# An antibody Fv against a Sphingomonas UrcA family protein

The target is a UrcA family protein from Sphingomonas, or possibly one domain of it: MILVSLMLALALAPPPSNGTPPAKAAWESCLQTFAQVESLGSKSDVTIAVGALAACSSDRDRYTKSLIREAGASPQTGQTAIERAQKQIAADQRDLTIRLLSFIRRARRT

The starting binder is an antibody Fv with a heavy chain (HC) and a light chain (LC): VH: QVQLVQSGAEVKKPGASVKVSCKAFGYTFRMSLLHWVRQAPGQGLEWVGWIFPFNDTTNYAQKFQGRVTMTRDTSISTAYMELSRLRSDDTAVYYCARLDTNEYEFDIWGQGTMVTVSS VL: DIQMTQSPSSVSASVGDRVTIACRASESIGTELNWYQQRPGKAPQLLIYAASNLHSGVPSRFSGSGSGTDFTLTINSLQPEDFATYYCQQPDLLSSTFGGGTKLEIK

Folding the sequences together gives this model.
């Protein structure tokens, strides 16, 4: 259980992983907050997930811009950097969507 | 009205790949998960995975990780399941299905696609 | 991964009989359990969702019960069209699993 692992950290909540960009973490936090509230209602899990993805598009866009800026700071190439950022966003969106659907299901189990 | 129509039967040799299509009619394709479920002859149902056409998110059963790829083309409301490195025990009917169930929505299954893997 | 065990694997019965089919989950799934009917040569169809809710259009002779790990499907007063194979499913989106099926045959 993920919560059991967090409870073993007696230093309270550990800091976010260094591998998790702050903008990505903000995007996931938006998704989960929206979904937590909507899970109290009667909408289907998929409907809630679509709503969350739409409602949190500003956080996705902010993260996308941060990836492009980070890639553009590299001297290698601007076009290749944009392509890498787009692939990363696609992968992160898949991961966050799966995590969001799992989060909704867990929130609704009694 | 609401239906899922799948591509025709396939005969493949071991080691090949197969790609099955599933075209949706009468509902908003991108707003529901589409599951793939298979059934070997005389055997039970086995869940393969799902695709979320809204954003191309996929989730596969552990057994199929690394061999299955699910894709979609939202412009023609069509999903695809590709299974690679086929073995004889992949011989089955493959169904696509909308399995999001509640009081107001019901399951929709495609007619099934027989995939036969033989030497 | 949650294993679903159905019993019996087959049952022979007559029109008018009452039949009970069992499904056991390897860990608690609350009431998150579906039942499907599959007639020969056809795709499956949903009968019951969330353990006990009859899906629209399903005859009232079908009922489901259970929670946690032990679930049953009951068919009262079997009809000729009920001779089919029945599957339970736990529909968790991370890893959904079906039971092995129960074939209901005419005696």
């Amino acid at each position: 259980m993920i919560l059991v692992s967090l409870m073993l950290a007696l230093a309270l909540a550990p800091p976010p992983s260094n591998g998790t960009p702050p903008a990505k973490a903000a995007w996931e936090s938006c998704l989960q907050t929206f979904a937590q509230v909507e899970s109290l209602g009667s909408k289907s899990d998929v409907t809630i997930a679509v709503g969350a993805l739409a409602a949190c598009s500003s956080d996705r866009d902010r993260y996308t811009k941060s990836l492009i800026r980070e890639a553009g700071a590299s001297p290698q190439t601007g076009q290749t950097a944009i392509e890498r950022a787009q692939k990363q966003i696609a992968a992160d969106q898949r991961d966050l969507t799966i995590r969001l659907l799992s989060f909704i299901r867990r929130a609704r189990r009694t | 009205q609401v239906q899922l129509v799948q591509s025709g039967a396939e005969v493949k040799k071991p080691g090949a790949s197969v790609k099955v299509s599933c075209k949706a009619f009468g509902y908003t394709f991108r707003m529901s998960l589409l599951h793939w479920v298979r059934q070997a002859p005389g055997q039970g149902l086995e869940w393969v995975g799902w695709i979320f056409p809204f954003n191309d998110t996929t989730n596969y059963a552990q057994k199929f990780q690394g061999r299955v790829t699910m894709t979609r083309d939202t412009s023609i409301s069509t999903a695809y399941m590709e299974l690679s490195r086929l073995r004889s025990d992949d011989t089955a009917v493959y169904y696509c299905a909308r399995l999001d169930t509640n009081e107001y929505e019901f399951d929709i299954w495609g007619q099934g696609t027989m995939v036969t893997v033989s030497s | 991964d949650i294993q679903m065990t159905q019993s019996p694997s087959s049952v022979s019965a007559s029109v008018g009989d009452r039949v009970t089919i069992a499904c056991r989950a390897s860990e608690s799934i609350g009431t998150e359990l579906n039942w499907y009917q599959q007639r020969p040569g056809k795709a499956p169809q949903l009968l019951i969702y969330a353990a006990s809710n009859l899906h629209s259009g399903v005859p009232s002779r079908f009922s489901g019960s259970g929670s946690g790990t032990d679930f049953t499907l009951t068919i009262n007063s079997l009809q000729p069209e009920d001779f089919a194979t029945y599957y339970c499913q736990q529909p968790d989106l991370l890893s959904s699993t079906f039971g092995g099926g129960t074939k209901l045959e005419i005696k």

The site is mostly helical. Target residues V46, V50, L53, I98 and L101 form a hydrophobic surface, accompanied by polar T97 and positively charged R94 and R105. Numbering runs sequentially along each chain and follows no antibody scheme. All structures and binding outcomes here are computed predictions, not measurements.

## CDR-H2 and CDR-L3 along the helices

The starting design is the current lead, and the first variant changes F to R at HC position 52, where the ring rests against target V46, V50 and T97. Predicted affinity falls sharply. The complex can no longer be placed reliably, probably because a charged group is costly to bury against two valines.

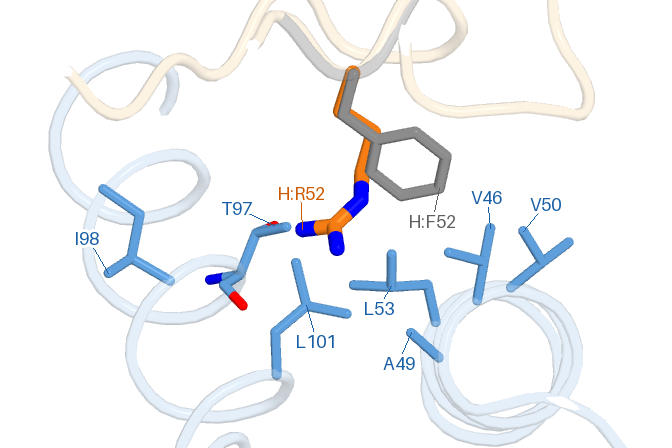
F to R at HC position 52, overlaid on the lead's pose, with the old side chain gray, the new one orange and target residues, including V46, V50 and T97, blue. Only one of the repeated predictions is pictured each time, with dashes for its possible hydrogen bonds; the discussion ignores those that don't recur across predictions.

LC L94 only grazes target I98 and S102. With L to R at position 94, the modelled interaction gets much weaker. No dependable binding arrangement emerges. Leucine's light contacts hardly explain so large a loss, though arginine may be repelled by nearby target R99.

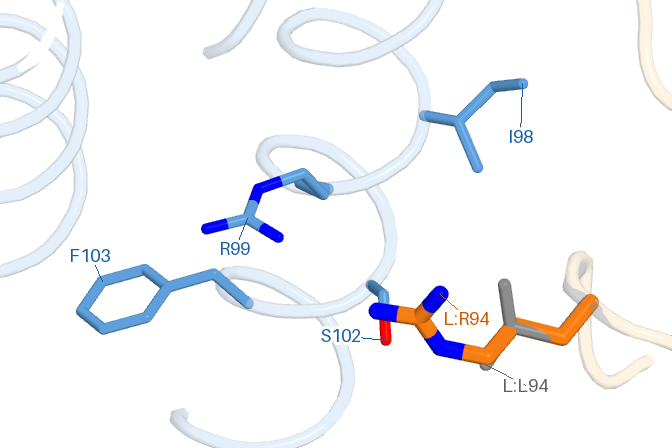
L to R at LC position 94, overlaid on the lead's pose near target I98, R99 and S102.

Next comes T to D at HC position 57, whose threonine lies against target R94, T97 and I98. Predicted affinity drops steeply, and the binding geometry becomes uncertain. Aspartate might seem a natural partner for R94, but it lacks the methyl group that probably helps threonine fit against I98.

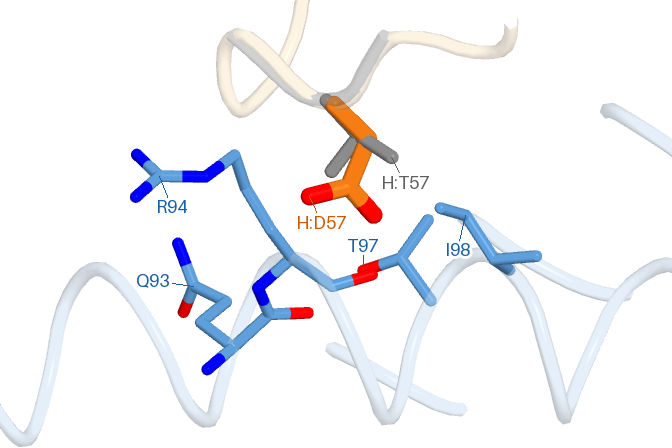
T to D at HC position 57, overlaid on the lead's pose beside target R94, T97 and I98.

The mutation T to W at HC position 57 offers the same target residues a large aromatic ring. The modelled interaction is far weaker, with no trustworthy placement. Tryptophan probably needs more room than this spot provides.

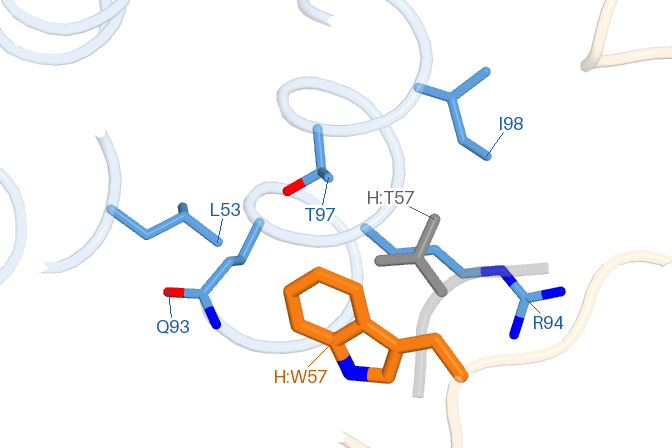
T to W at HC position 57, with target L53, R94, T97 and I98.

## The heavy-chain loops around target V46 and T97

In CDR-H3, HC D100 just brushes target V46. Changing D to Q at position 100 leaves predicted affinity about level, and the mutation is not kept. Glutamine makes no lasting target contact, which suggests that neither side chain contributes much directly.

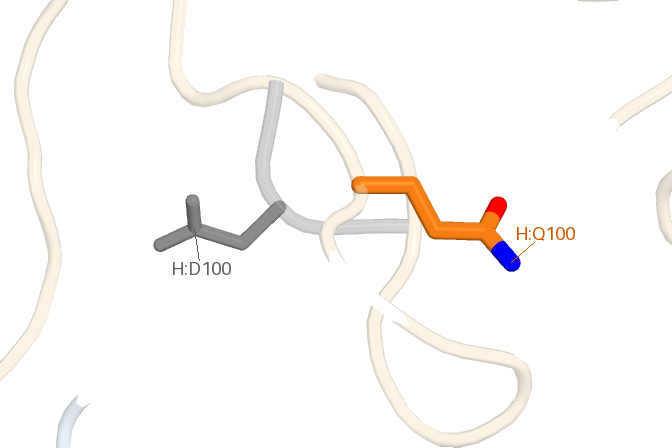
D to Q at HC position 100, with the earlier binder overlaid on the variant's pose.

Back at the threonine that meets target R94, T97 and I98, a variant makes T to K at HC position 57. Predicted affinity falls a long way. No clear pose results, plausibly because lysine brings both extra length and a positive charge next to R94.

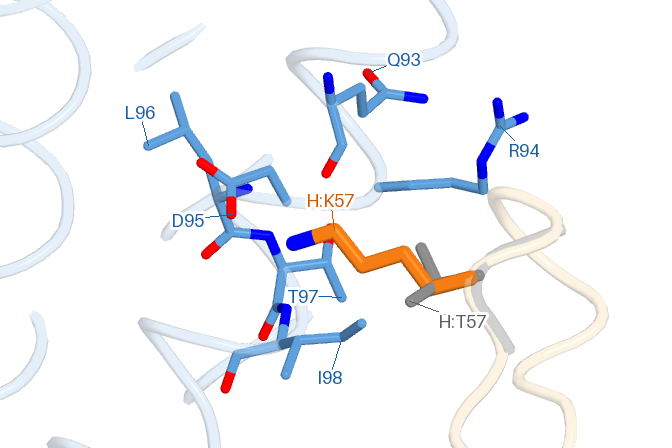
T to K at HC position 57, overlaid on the lead's pose near target R94, D95, T97 and I98.

HC L33, in CDR-H1, sits against target V46. After L to F at position 33, the modelled interaction weakens greatly and the Fv's placement is in doubt. Both residues are hydrophobic, so shape is the likely problem: a rigid ring may not fit where leucine does.

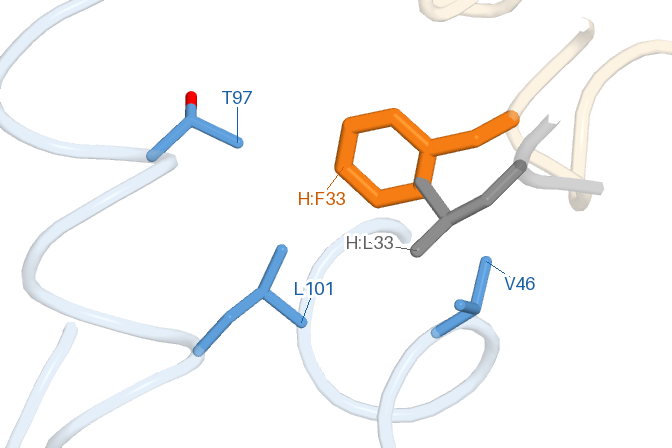
L to F at HC position 33, with target V46, T97 and L101.

The mutation T to N at HC position 57 keeps a small, neutral, polar residue facing target R94, T97 and I98. Predicted affinity is much lower, and no reliable contacts can be read. Since asparagine adds no charge and little bulk, threonine's particular branched shape appears to matter.

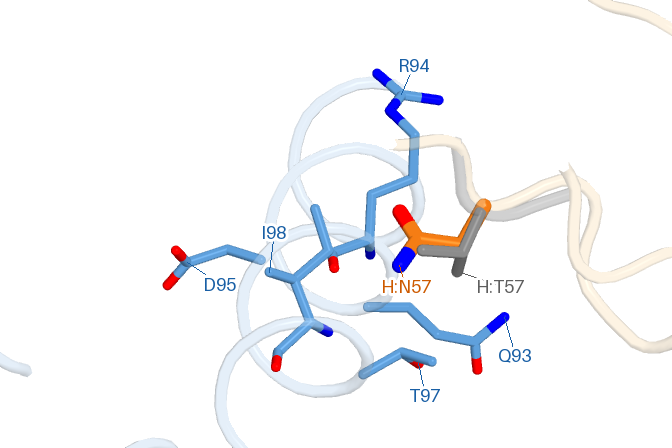
T to N at HC position 57, overlaid on the lead's pose beside target R94, T97 and I98.

A longer amide faces that same patch with T to Q at HC position 57. The modelled interaction again gets much weaker. The pose is unsettled, and extra reach apparently cannot replace threonine's close fit.

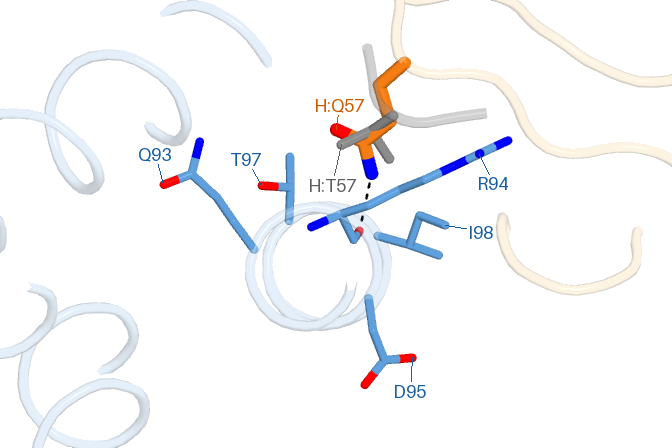
T to Q at HC position 57, with target Q93, R94, T97 and I98.

Another variant puts arginine at this contact, T to R at HC position 57. Predicted affinity falls, though less than with the other replacements. Without a dependable pose, the milder loss is unexplained. Arginine also lacks threonine's compact branching, and the current lead keeps HC T57.

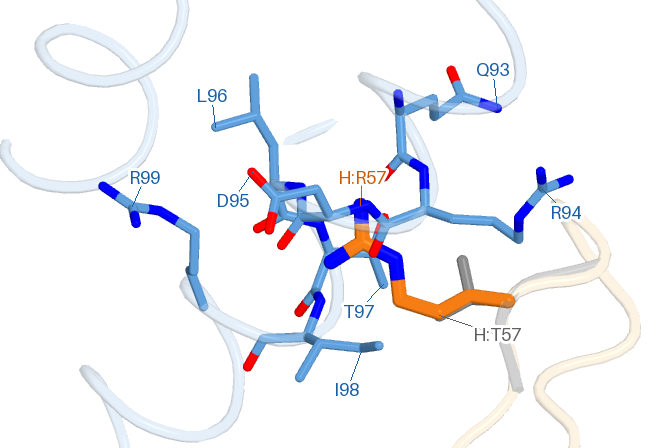
T to R at HC position 57, overlaid on the lead's pose near target R94, D95, T97 and I98.

## The polar contacts at target R105 and T97

LC E32 forms a salt bridge with target R105, and E to R at position 32 reverses its charge. The modelled interaction becomes far weaker, leaving no convincing bound arrangement. The likely cause is that an attracting pair becomes two arginines that repel each other.

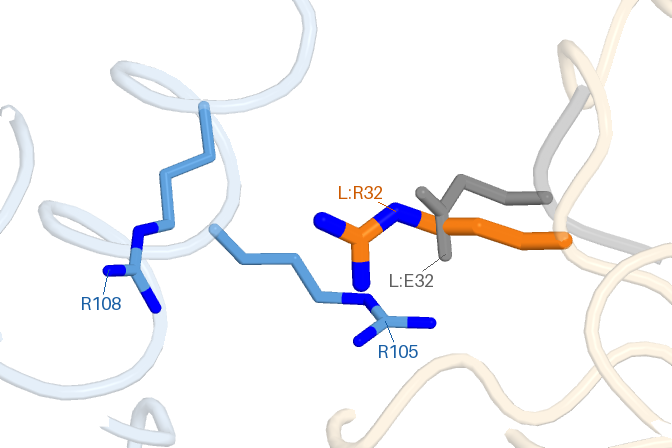
E to R at LC position 32, with target R105 and R108.

HC N55 hydrogen-bonds to target T97. The mutation N to Q at position 55 keeps the amide and adds one methylene. Predicted affinity falls heavily, and the geometry is no longer well defined. Hydrogen bonds depend on distance and angle, so the longer side chain may overshoot its partner.

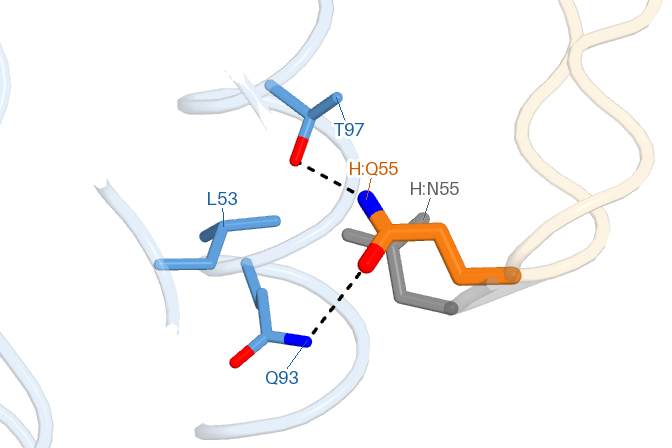
N to Q at HC position 55, with target L53, Q93 and T97.

## The edges near target V50 and S102

In CDR-H1, M to F at HC position 31 replaces a methionine that leans on target V50. The modelled interaction gets stronger, and this variant becomes the current lead. Phenylalanine meets the same valine, perhaps covering it with a broader surface while giving up less flexibility on binding.

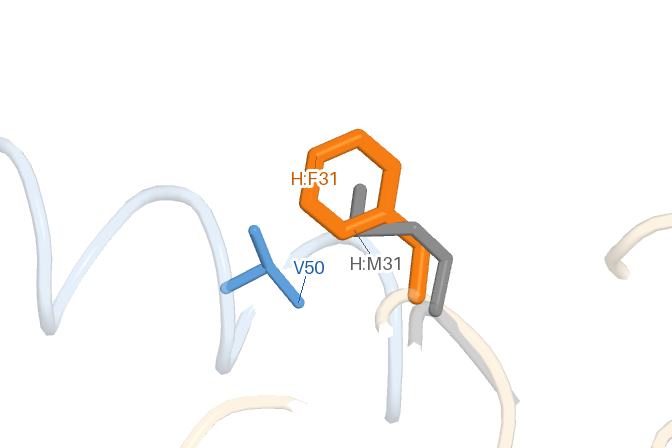
M to F at HC position 31, with target V50.

In this lead, LC L94 rests on target S102. With L to K at position 94, predicted affinity drops sharply and the complex has no reliable pose. Lysine and arginine fare alike here, suggesting that a long, positively charged side chain suits this edge poorly.

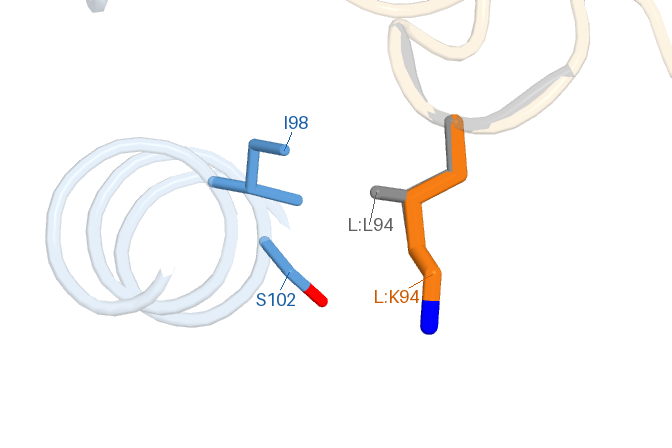
L to K at LC position 94, overlaid on the lead's pose near target I98 and S102.

## CDR-H3 and the other heavy-chain loops

HC E105 has no consistent contact with the target. The next variant makes E to Y at position 105. Predicted affinity rises greatly, so the mutation joins HC F31 in the current lead.

The tyrosine has no stable target contact either, but the surrounding interface changes. HC Y104 gains a hydrogen bond to target D45, HC T101 settles against target V46, and HC N59 meets target I98, while HC L33 loses its contact with V46. The effect seems indirect: tyrosine may reshape CDR-H3, or removing a negative charge may ease the loop's approach to D45.

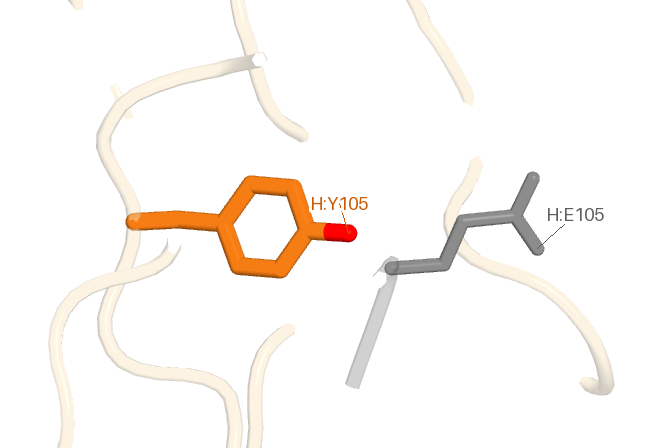
E to Y at HC position 105, with the earlier binder overlaid on the variant's pose.

HC Y104 now lies against target D45 and R105 and hydrogen-bonds to D45. Changing Y to H at position 104 makes the modelled interaction much weaker. Histidine still touches R105 and forms a hydrogen bond with it, but loses D45. The shorter ring presumably cannot span both residues, and tyrosine stays.

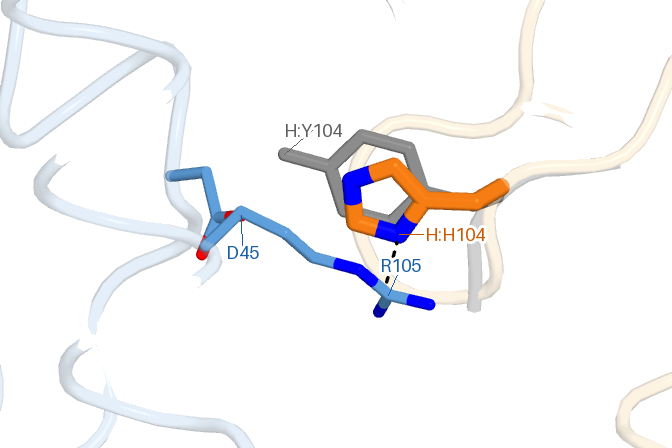
Y to H at HC position 104, with target D45 and R105.

The mutation N to S at HC position 55 shortens the side chain that hydrogen-bonds to target T97. Predicted affinity falls far below that of the current lead. Serine only skims target L53, Q93 and T97, and the hydrogen bond is gone. Taken with the glutamine result, this suggests that asparagine has the reach this contact needs.

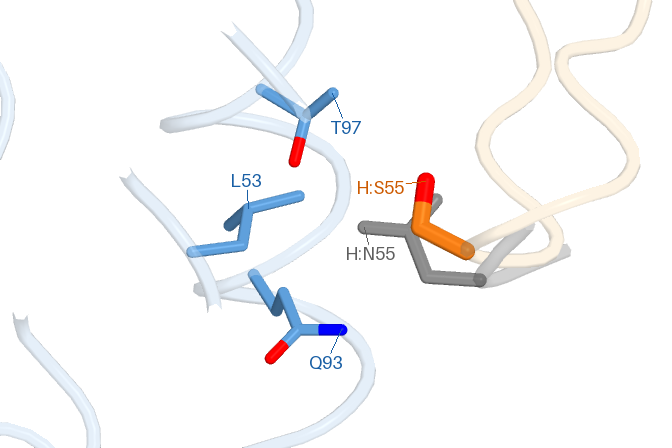
N to S at HC position 55, with target L53, Q93 and T97.

In CDR-H1, R to T at HC position 30 replaces an arginine with no persistent target contact. The modelled interaction strengthens, and the mutation is carried forward. Threonine itself only brushes target V50, but HC F31 now also reaches target T47 and HC F52 reaches target L53, while HC N59 leaves target I98. A smaller, neutral neighbour may let the aromatic residues sit closer to the helix.

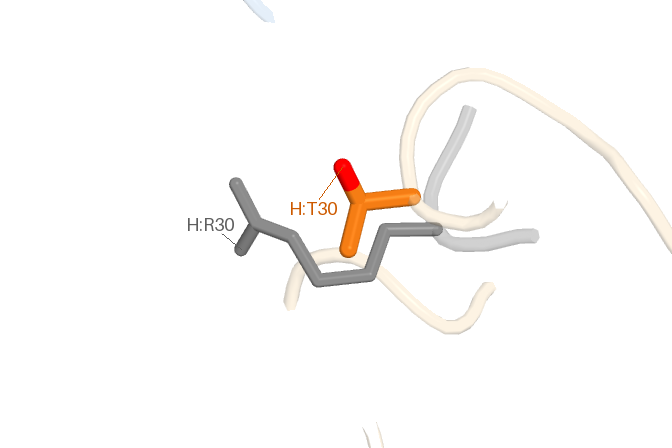
R to T at HC position 30, in close-up.

## The whole interface

The best design of the series combines R to T at position 30, M to F at position 31 and E to Y at position 105, all in the HC. Its interface is confidently modelled, and its predicted affinity is far above that of the start.

Its sequence is: VH: QVQLVQSGAEVKKPGASVKVSCKAFGYTFTFSLLHWVRQAPGQGLEWVGWIFPFNDTTNYAQKFQGRVTMTRDTSISTAYMELSRLRSDDTAVYYCARLDTNEYYFDIWGQGTMVTVSS VL: DIQMTQSPSSVSASVGDRVTIACRASESIGTELNWYQQRPGKAPQLLIYAASNLHSGVPSRFSGSGSGTDFTLTINSLQPEDFATYYCQQPDLLSSTFGGGTKLEIK

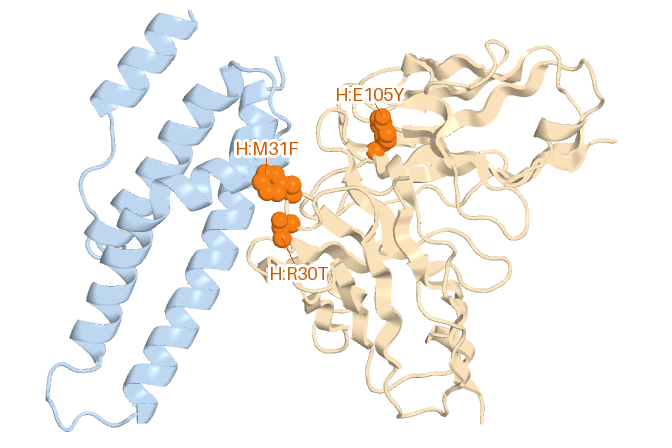
The whole final complex, with the target pale blue, the binder pale orange and side chains that differ from the start as orange spheres.

The predictions favor aromatic cover for this target's hydrophobic surface. HC F31, F52 and F54 gather around target V50, the last two also meeting L53, while HC W50 covers target I98 and L101. HC W50 and F54 are never varied, so their importance is inferred from contacts alone.

Around that cover, the predictions favor closely matched polar residues: asparagine at HC 55 for target T97, compact threonine at HC 57 against target R94, T97 and I98, and tyrosine at HC 104 spanning target D45 and R105. Glutamate at LC 32 pairs with target R105 and R109 in the final design. Threonine at HC 30 and tyrosine at HC 105 are also preferred, apparently for their effects on neighbouring residues.

The changes to avoid, as modelled, are positive charge at HC 52, LC 32 or LC 94, a bulkier ring at HC 33, a longer or shorter side chain at HC 55, histidine at HC 104, and every tested replacement for HC T57.